# Fitting a minibinder to the copper chaperone PCu(A)C

Let's begin with a tyrosine. It sits on a strand of our target, the copper chaperone PCu(A)C from Thermanaerothrix, offering a binder both a ring to lean on and a backbone to pair with.

Here is the target: MLTSSSSHDSHSMNPQAESTETTSTAVYMVIRNLGRTPDRLVEVSTDMAAKSEIHQTVRSGDMMQMQPISALEIPPQGEVRLEPGGYHIMLMGLRQSLRVGDSLILTLNFEKSGRVEVKVTVRQP

And here is our starting minibinder: QYVPADELDIENDEALIMWSFYNGPQGVKIEKGKIYLMLYNAEKGRTVPYRVFPNTLEGRREIVDFALRERYKFLQLWSEEPIEIKQ

Modelled complex:
């Protein structure tokens, strides 16, 4: 049985238009720990989203899954890459439309290093 | 992982799973007669079915066409500089 999604709820979704109704989006970055002890990213927040989660991507047989995690460890003298297919931050309930080139500020809360503000910018896929 | 659609071995399940995860809403789940297009549901804390296609060559082509048409809804945010912490 074929189920088409092309006609039902897509009138605001021009293929050439930037998304104006995205309710969630993924955030990627590199985090480097220049210190000598491990640290952990334990929370992310922003005034621009209702909720945020830290996710890992896992392969579950016949699909890829995103799973929320409570913390992301950053090894001492090392780095963690948040990138497609791996870890990411998911923002949910965006308070305004985003376009390529737009930026927003995240607050990353590290267990030891405390709060760090980060500018993130929308890229094309 | 970011193989162009015209290089995709669409009948290979692994290839379709990986391609759709990186180029579509959030991937697919393949069953004998059906393929589900999946989306993350924050309330449930897991990915759930969002659209259904037949598990046929035509259905697989429709999944790829849908993902390419809809990809602008799935913009990505990037930090241009590494975030450095020290304790």
């Amino acid at each position: 049985m074929l189920t088409s999604s092309s006609s039902h709820d897509s009138h605001s979704m021009n293929p050439q238009a930037e998304s104006t109704e995205t309710t969630s989006t993924a955030v990627y970055m590199v985090i480097r720990n220049l210190g000598r002890t491990p640290d952990r990213l334990v929370e992310v927040s922003t005034d621009m989203a209702a909720k945020s989660e830290i996710h890992q991507t896992v392969r579950s047989g016949d699909m890829m899954q995103m799973q929320p995690i409570s913390a992301l460890e950053i090894p001492p003298q090392g780095e963690v890459r948040l990138e497609p297919g791996g870890y990411h931050i998911m923002l949910m309930g965006l308070r305004q439309s985003l376009r390529v080139g737009d930026s927003l500020i995240l607050t990353l809360n590290f267990e030891k290093s405390g709060r760090v503000e980060v500018k993130v910018t929308v890229r094309q896929p | 992982q970011y193989v162009p659609a015209d290089e995709l071995d669409i009948e290979n399940d692994e290839a379709l799973i990986m391609w759709s995860f990186y180029n579509g809403p959030q991937g697919v789940k393949i069953e004998k007669g059906k393929i589900y297009l999946m989306l993350y549901n924050a309330e449930k804390g897991r990915t759930v079915p969002y659209r259904v296609f037949p598990n046929t060559l035509e259905g697989r082509r429709e999944i790829v066409d849908f993902a390419l048409r809809e990809r602008y809804k799935f913009l990505q945010l990037w930090s241009e500089e590494p975030i450095e912490i020290k304790q």

All structures and binding effects here are model predictions, and experiments might tell a different story.

That tyrosine is target Y28. The binder's tail runs along its strand, while the binder's body meets a methionine-rich patch around target M63, M64 and M66. Every replacement is in the binder, and each trial starts from the running best.

## Trial 1: K29→H/Y40→E/L77→W

Binder K29 rests on target D62 and M63, binder Y40 hydrogen-bonds to target E53 and H55, and the tail's L77 nestles among target V27, V120 and V122. For this binder, the trio is predicted to hinder binding.

Histidine keeps the same neighbours, tryptophan reaches further to target L98 and L104, and glutamate loses the E53 bond. An acid near an acid may be costly, as may the tryptophan's bulk.

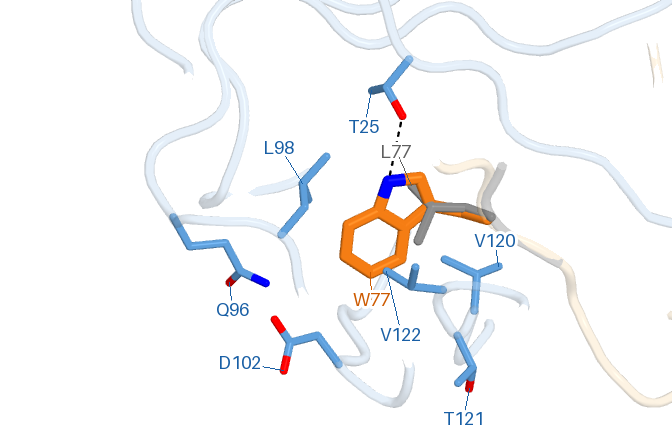
L77→W, with the old side chain gray, the new one orange, and target residues including T25, L98 and V122 blue. Each close-up shows one of several predicted models, with close polar atoms joined by dashes; the text counts only contacts that most of the models share.

## Trial 2: K73→N/L77→V/S79→N

Binder K73, in the second helix, has no steady partner, L77 lies among the target's valines, and S79 touches target M29. As a variant of the running best, this is a weaker predicted binder.

Binder N79 trades M29 for a hydrogen bond to target K119's backbone. Valine keeps leucine's partners but may fill the space less well.

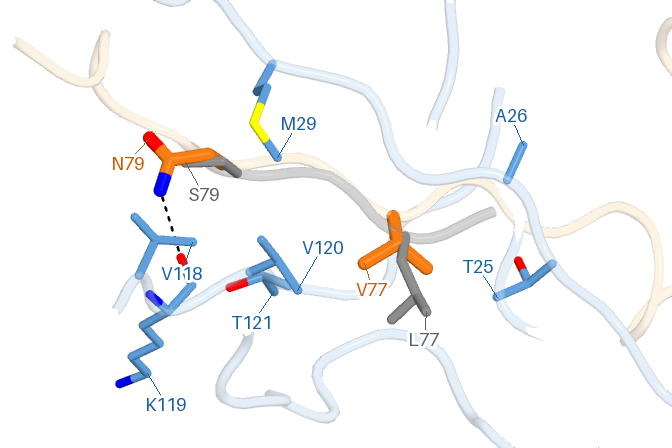
L77→V/S79→N near target T25, M29, K119 and V120.

## Trial 3: R51→Y/P82→D

Binder R51, on the third strand, grazes target S5, and the tail's P82 lies against target V30 and R32. The change seems to do nothing to predicted binding.

Tyrosine meets target M13, and aspartate forms a salt bridge with R32. Perhaps that bridge only repays the cost of shedding water.

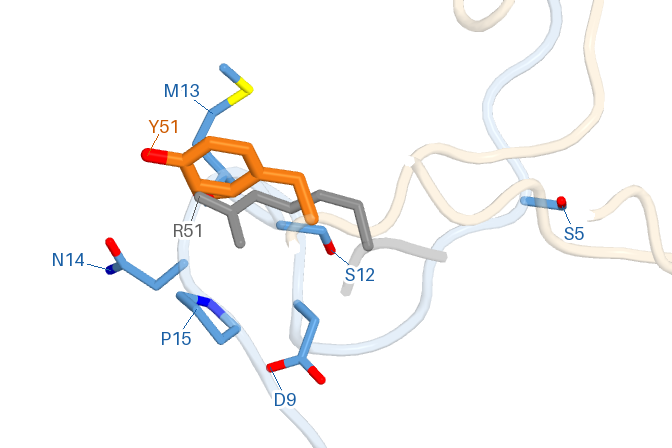
R51→Y near target S5, S12 and M13.

## Trial 4: R51→T/W78→E/I85→Y

Alongside the peripheral R51, two binder tail residues change: W78 touches target Y28, P84 and R123, and I85 touches target I74 and F110. The model expects binding to hold.

Glutamate loses P84, tyrosine hydrogen-bonds to target D39, and both keep their backbone pairing, which may explain the tolerance.

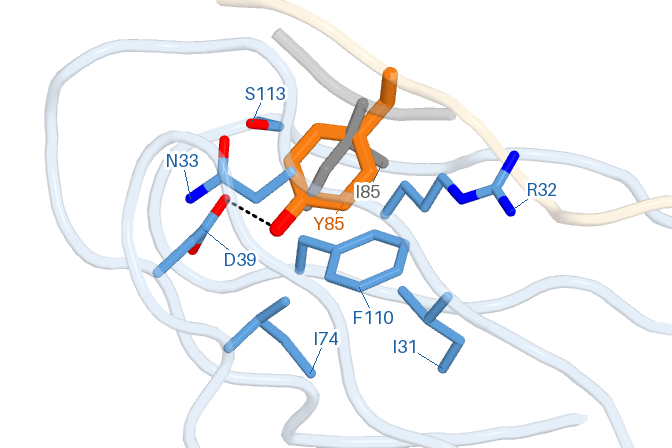
I85→Y near target I31, D39 and F110.

## Trial 5: K29→R/E62→V/K73→R

Binder K29 lies on target D62 and M63, binder E62 touches target L2, and binder K73 is unengaged. The computed verdict is unchanged binding, so the starting design remains the running best.

Valine loses L2, while the arginines preserve charge and add little contact, probably leaving the interface much as it was.

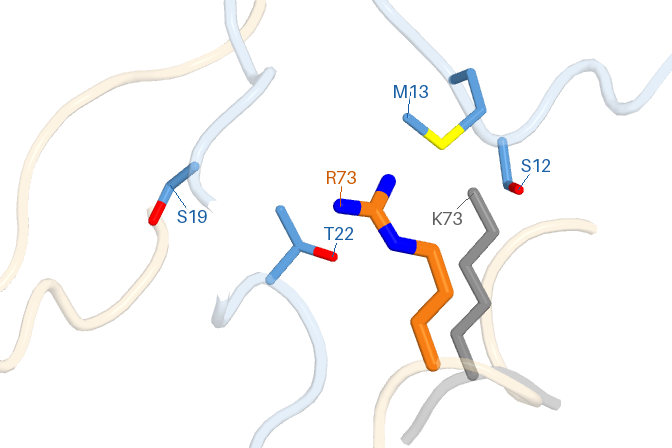
K73→R near target S12, M13, S19 and T22.

## Trial 6: Q26→H/A67→M

Binder Q26, on the first strand, touches target M66, while A67, in the binder's second helix, has no lasting target contact. For this binder, the pair is predicted to help binding, and we carry both forward.

Neither new side chain steadily touches the target. Elsewhere, binder Q76 gains a hydrogen bond to target Y28, and binder F21 meets target P84. The benefit may be indirect, and we can't assign it to either replacement.

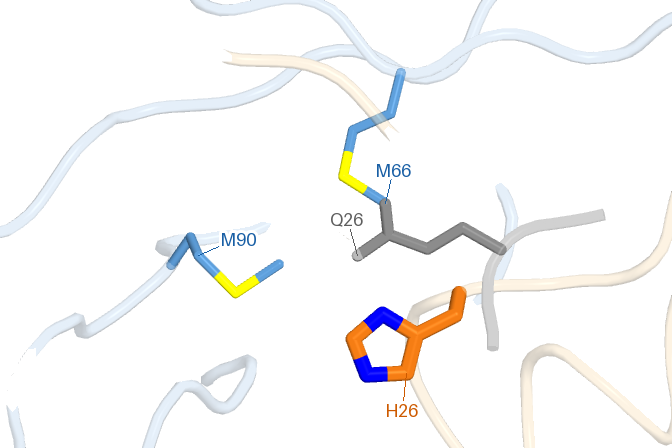
Q26→H near target M66 and M90.

## Trial 7: A42→L/I83→V

Binder A42, in a loop, touches target M92, and the tail strand's I83 sits against target I31 and V118. This variant of the running best is modelled as a weaker binder.

Both positions keep their partners, but the hydrogen bond from binder Q76 to target Y28 disappears. Leucine may crowd its site, or valine may underfill its own.

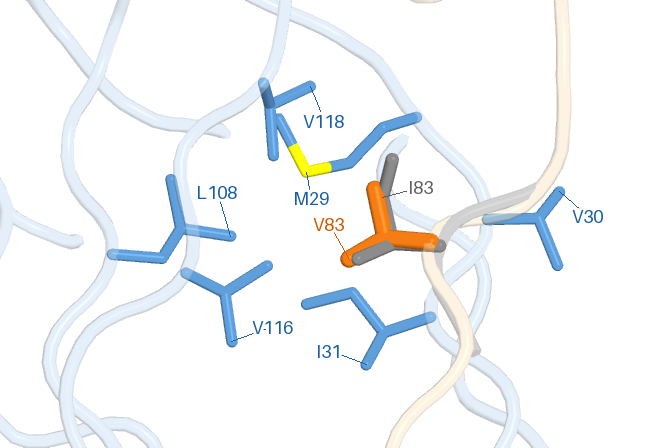
I83→V near target I31, L108 and V118.

## Trial 8: F21→S/W78→Y/E84→L

Binder F21, in the first helix, spans target T57, M64, P84 and G85. In the tail, W78 also touches target P84, and binder E84 touches target L34. The change seems to hurt predicted binding.

Serine retains only M64, and tyrosine loses P84, though leucine adds target R32. Since glutamate is tolerated at binder position 78, the lost phenylalanine is the likelier cause.

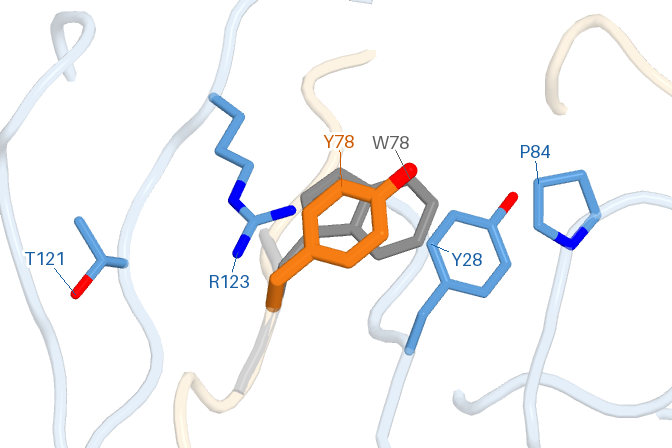
W78→Y near target Y28, P84, T121 and R123.

## Trial 9: P25→I/N41→D/L75→P

In the binder's loops, P25 touches target A26, and L75 touches target R99, V100 and V122. Binder N41 has no steady partner. The model expects binding to rise, and all three replacements join the running best.

The new proline settles against target L98, and binder H26 now pairs with target M66's backbone. Moving prolines alters how loops bend, which might seat the first strand better, though no replacement is isolated.

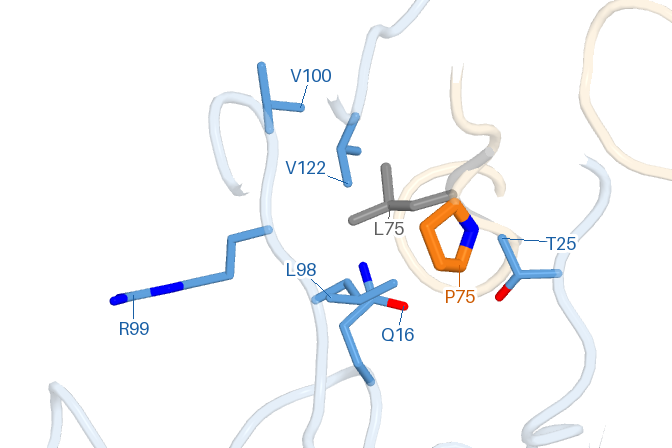
L75→P near target T25, L98, R99 and V122.

## Trial 10: H26→Q/T47→N/Y72→S

Binder H26 pairs with target M66, binder T47 hydrogen-bonds to target Q65, and binder Y72 brushes target Q124. The predicted verdict is unchanged binding, and we keep none.

Glutamine and asparagine bond instead to the backbones of target S24 and M66, respectively, so gains may offset losses.

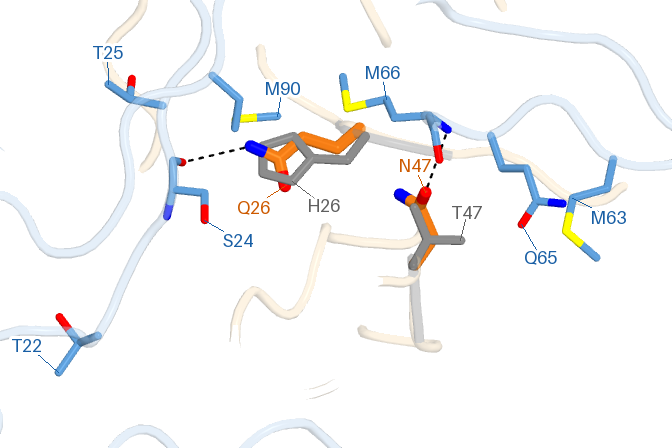
H26→Q/T47→N near target S24, Q65, M66 and M90.

## Trial 11: F21→L/Y22→W/P75→Q

Binder F21 covers target T57 and M64, its neighbour Y22 meets target P84, and binder P75 meets target L98. For this binder, the set is predicted to be binding-neutral.

Leucine keeps M64, tryptophan keeps P84, and glutamine hydrogen-bonds to L98's backbone. Each plausibly does enough of its predecessor's job.

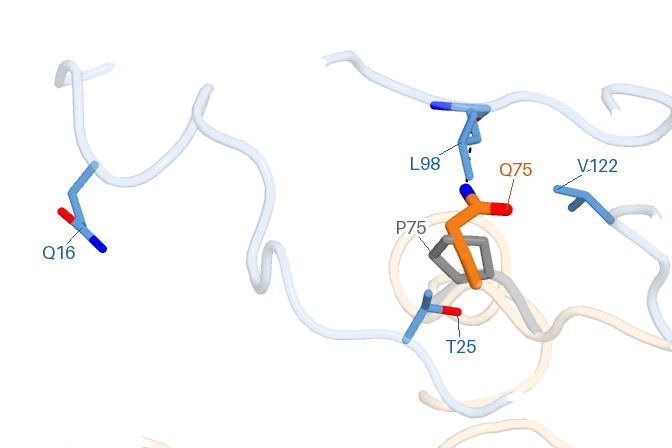
P75→Q near target T25, L98 and V122.

## Trial 12: E14→D/Y72→F/K73→H

In the binder's helices, E14 forms a salt bridge with target R59, Y72 skims target Q124, and K73 touches target E21. This variant is expected to bind more weakly than the running best.

Aspartate keeps the bridge and phenylalanine rests on Q124, but histidine leaves E21. The shorter acid or the lost positive charge could be responsible.

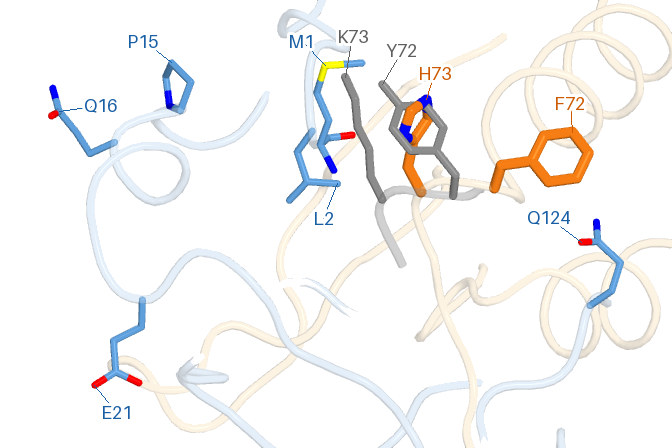
Y72→F/K73→H near target Q16, E21 and Q124.

## Trial 13: A42→R/P75→F

Binder A42 sits on target M92, and binder P75 on target L98. In the prediction, this change seems to hurt.

Arginine still touches M92, while phenylalanine leaves L98 for target V122 and bonds through its backbone to target T25. Either that shift or a bulky charge beside methionine might be unwelcome.

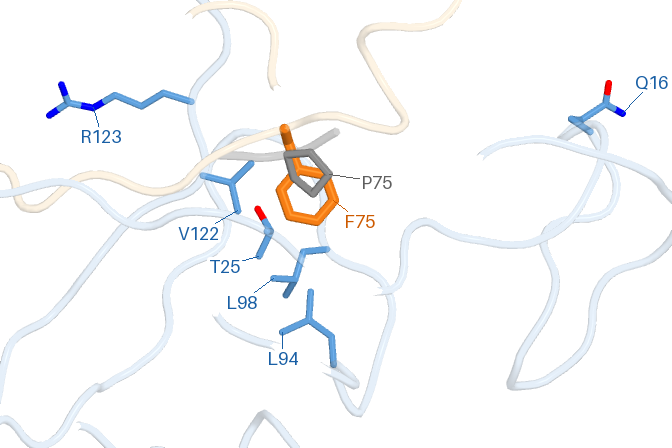
P75→F near target T25, L98 and V122.

## Trial 14: A42→E/Y50→G

Again binder A42 starts on target M92, while Y50, in the binder's third strand, makes no steady target contact. The model expects binding to fall.

Glutamate keeps M92, so the contacts don't explain the drop. Charge may suit that spot poorly, or glycine may loosen the binder's sheet.

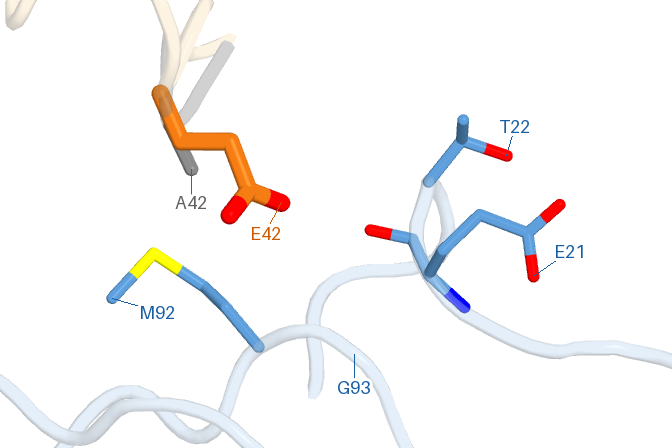
A42→E near target E21, T22, M92 and G93.

## Trial 15: I25→P/H26→Q/P75→L

These restore three starting residues. Beforehand, binder I25 grazes target M66, binder H26 pairs with that methionine's backbone, and binder P75 touches target L98. The modelled verdict is reduced binding.

Leucine returns to target R99, V100 and V122, and the binder's first strand loses backbone pairing with target M64 and M66. Glutamine is tolerated in trial 10, so suspicion falls on the two loop positions.

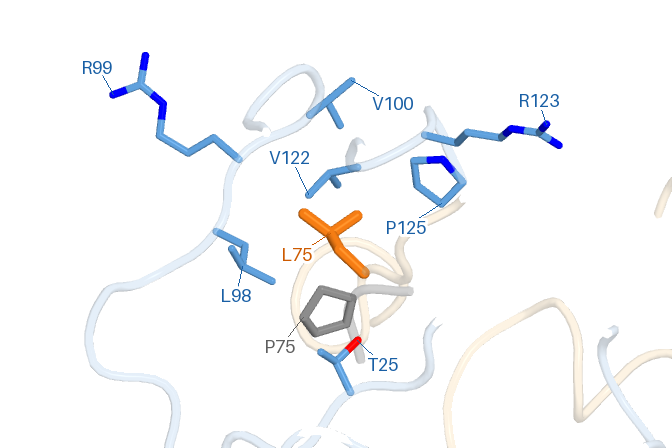
P75→L near target L98, R99, V100 and V122.

## Trial 16: E14→P/G27→P

Binder E14 bridges to target R59, and G27, in the binder's first strand, lightly touches target M64 and Q65. For this binder, the pair is predicted to hinder binding severely.

Binder P27 touches M64, but the salt bridge vanishes and the first helix loses packing on target T57, M64 and G85. Proline restricts the backbone and lacks an amide hydrogen, so it could disturb the helix, the strand or both.

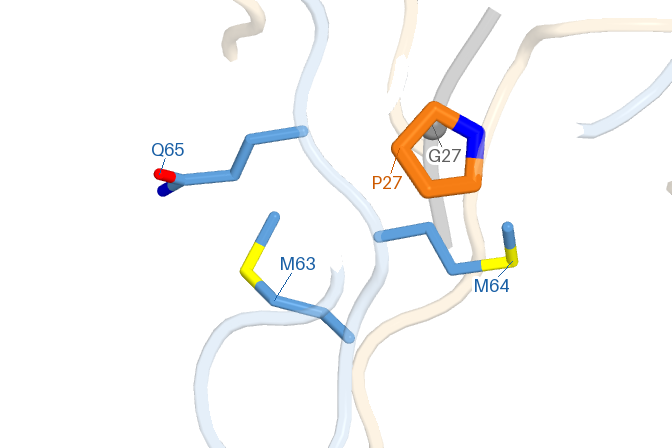
G27→P near target M63, M64 and Q65.

## What this target wants

Our overall best comes from trial 9 and carries P25→I/Q26→H/N41→D/A67→M/L75→P. It is predicted to bind far better than the start, with a confidently modelled interface.

Its sequence is: QYVPADELDIENDEALIMWSFYNGIHGVKIEKGKIYLMLYDAEKGRTVPYRVFPNTLEGRREIVDFMLRERYKFPQLWSEEPIEIKQ

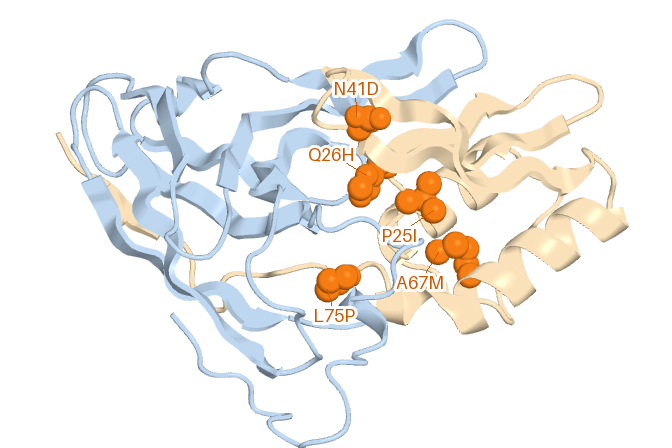
The final complex, with the target pale blue, the binder pale orange, and side chains that differ from the start as orange spheres.

The predictions favor backbone pairing in two places: binder positions 26, 28 and 30 along target M66, M64 and D62, and the binder's tail along target A26 to L34 and T121 to R123. In that tail, they favor medium-sized hydrophobic side chains, leucine at 77 and isoleucine at 83, while 78, 82 and 85 are more forgiving. Among the binder's loops, they favor isoleucine at 25 together with a residue at 75 that engages target L98, as proline or glutamine does.

In the binder's body, they favor glutamate at 14 facing target R59, a sizeable hydrophobic residue at 21, tyrosine at 40 beside target E53, and a small alanine at 42. They disfavor bulk or charge at 42, leucine or phenylalanine at 75, and above all prolines placed together in the first helix and strand. Because the replacements always come in groups, each single-position preference remains an inference.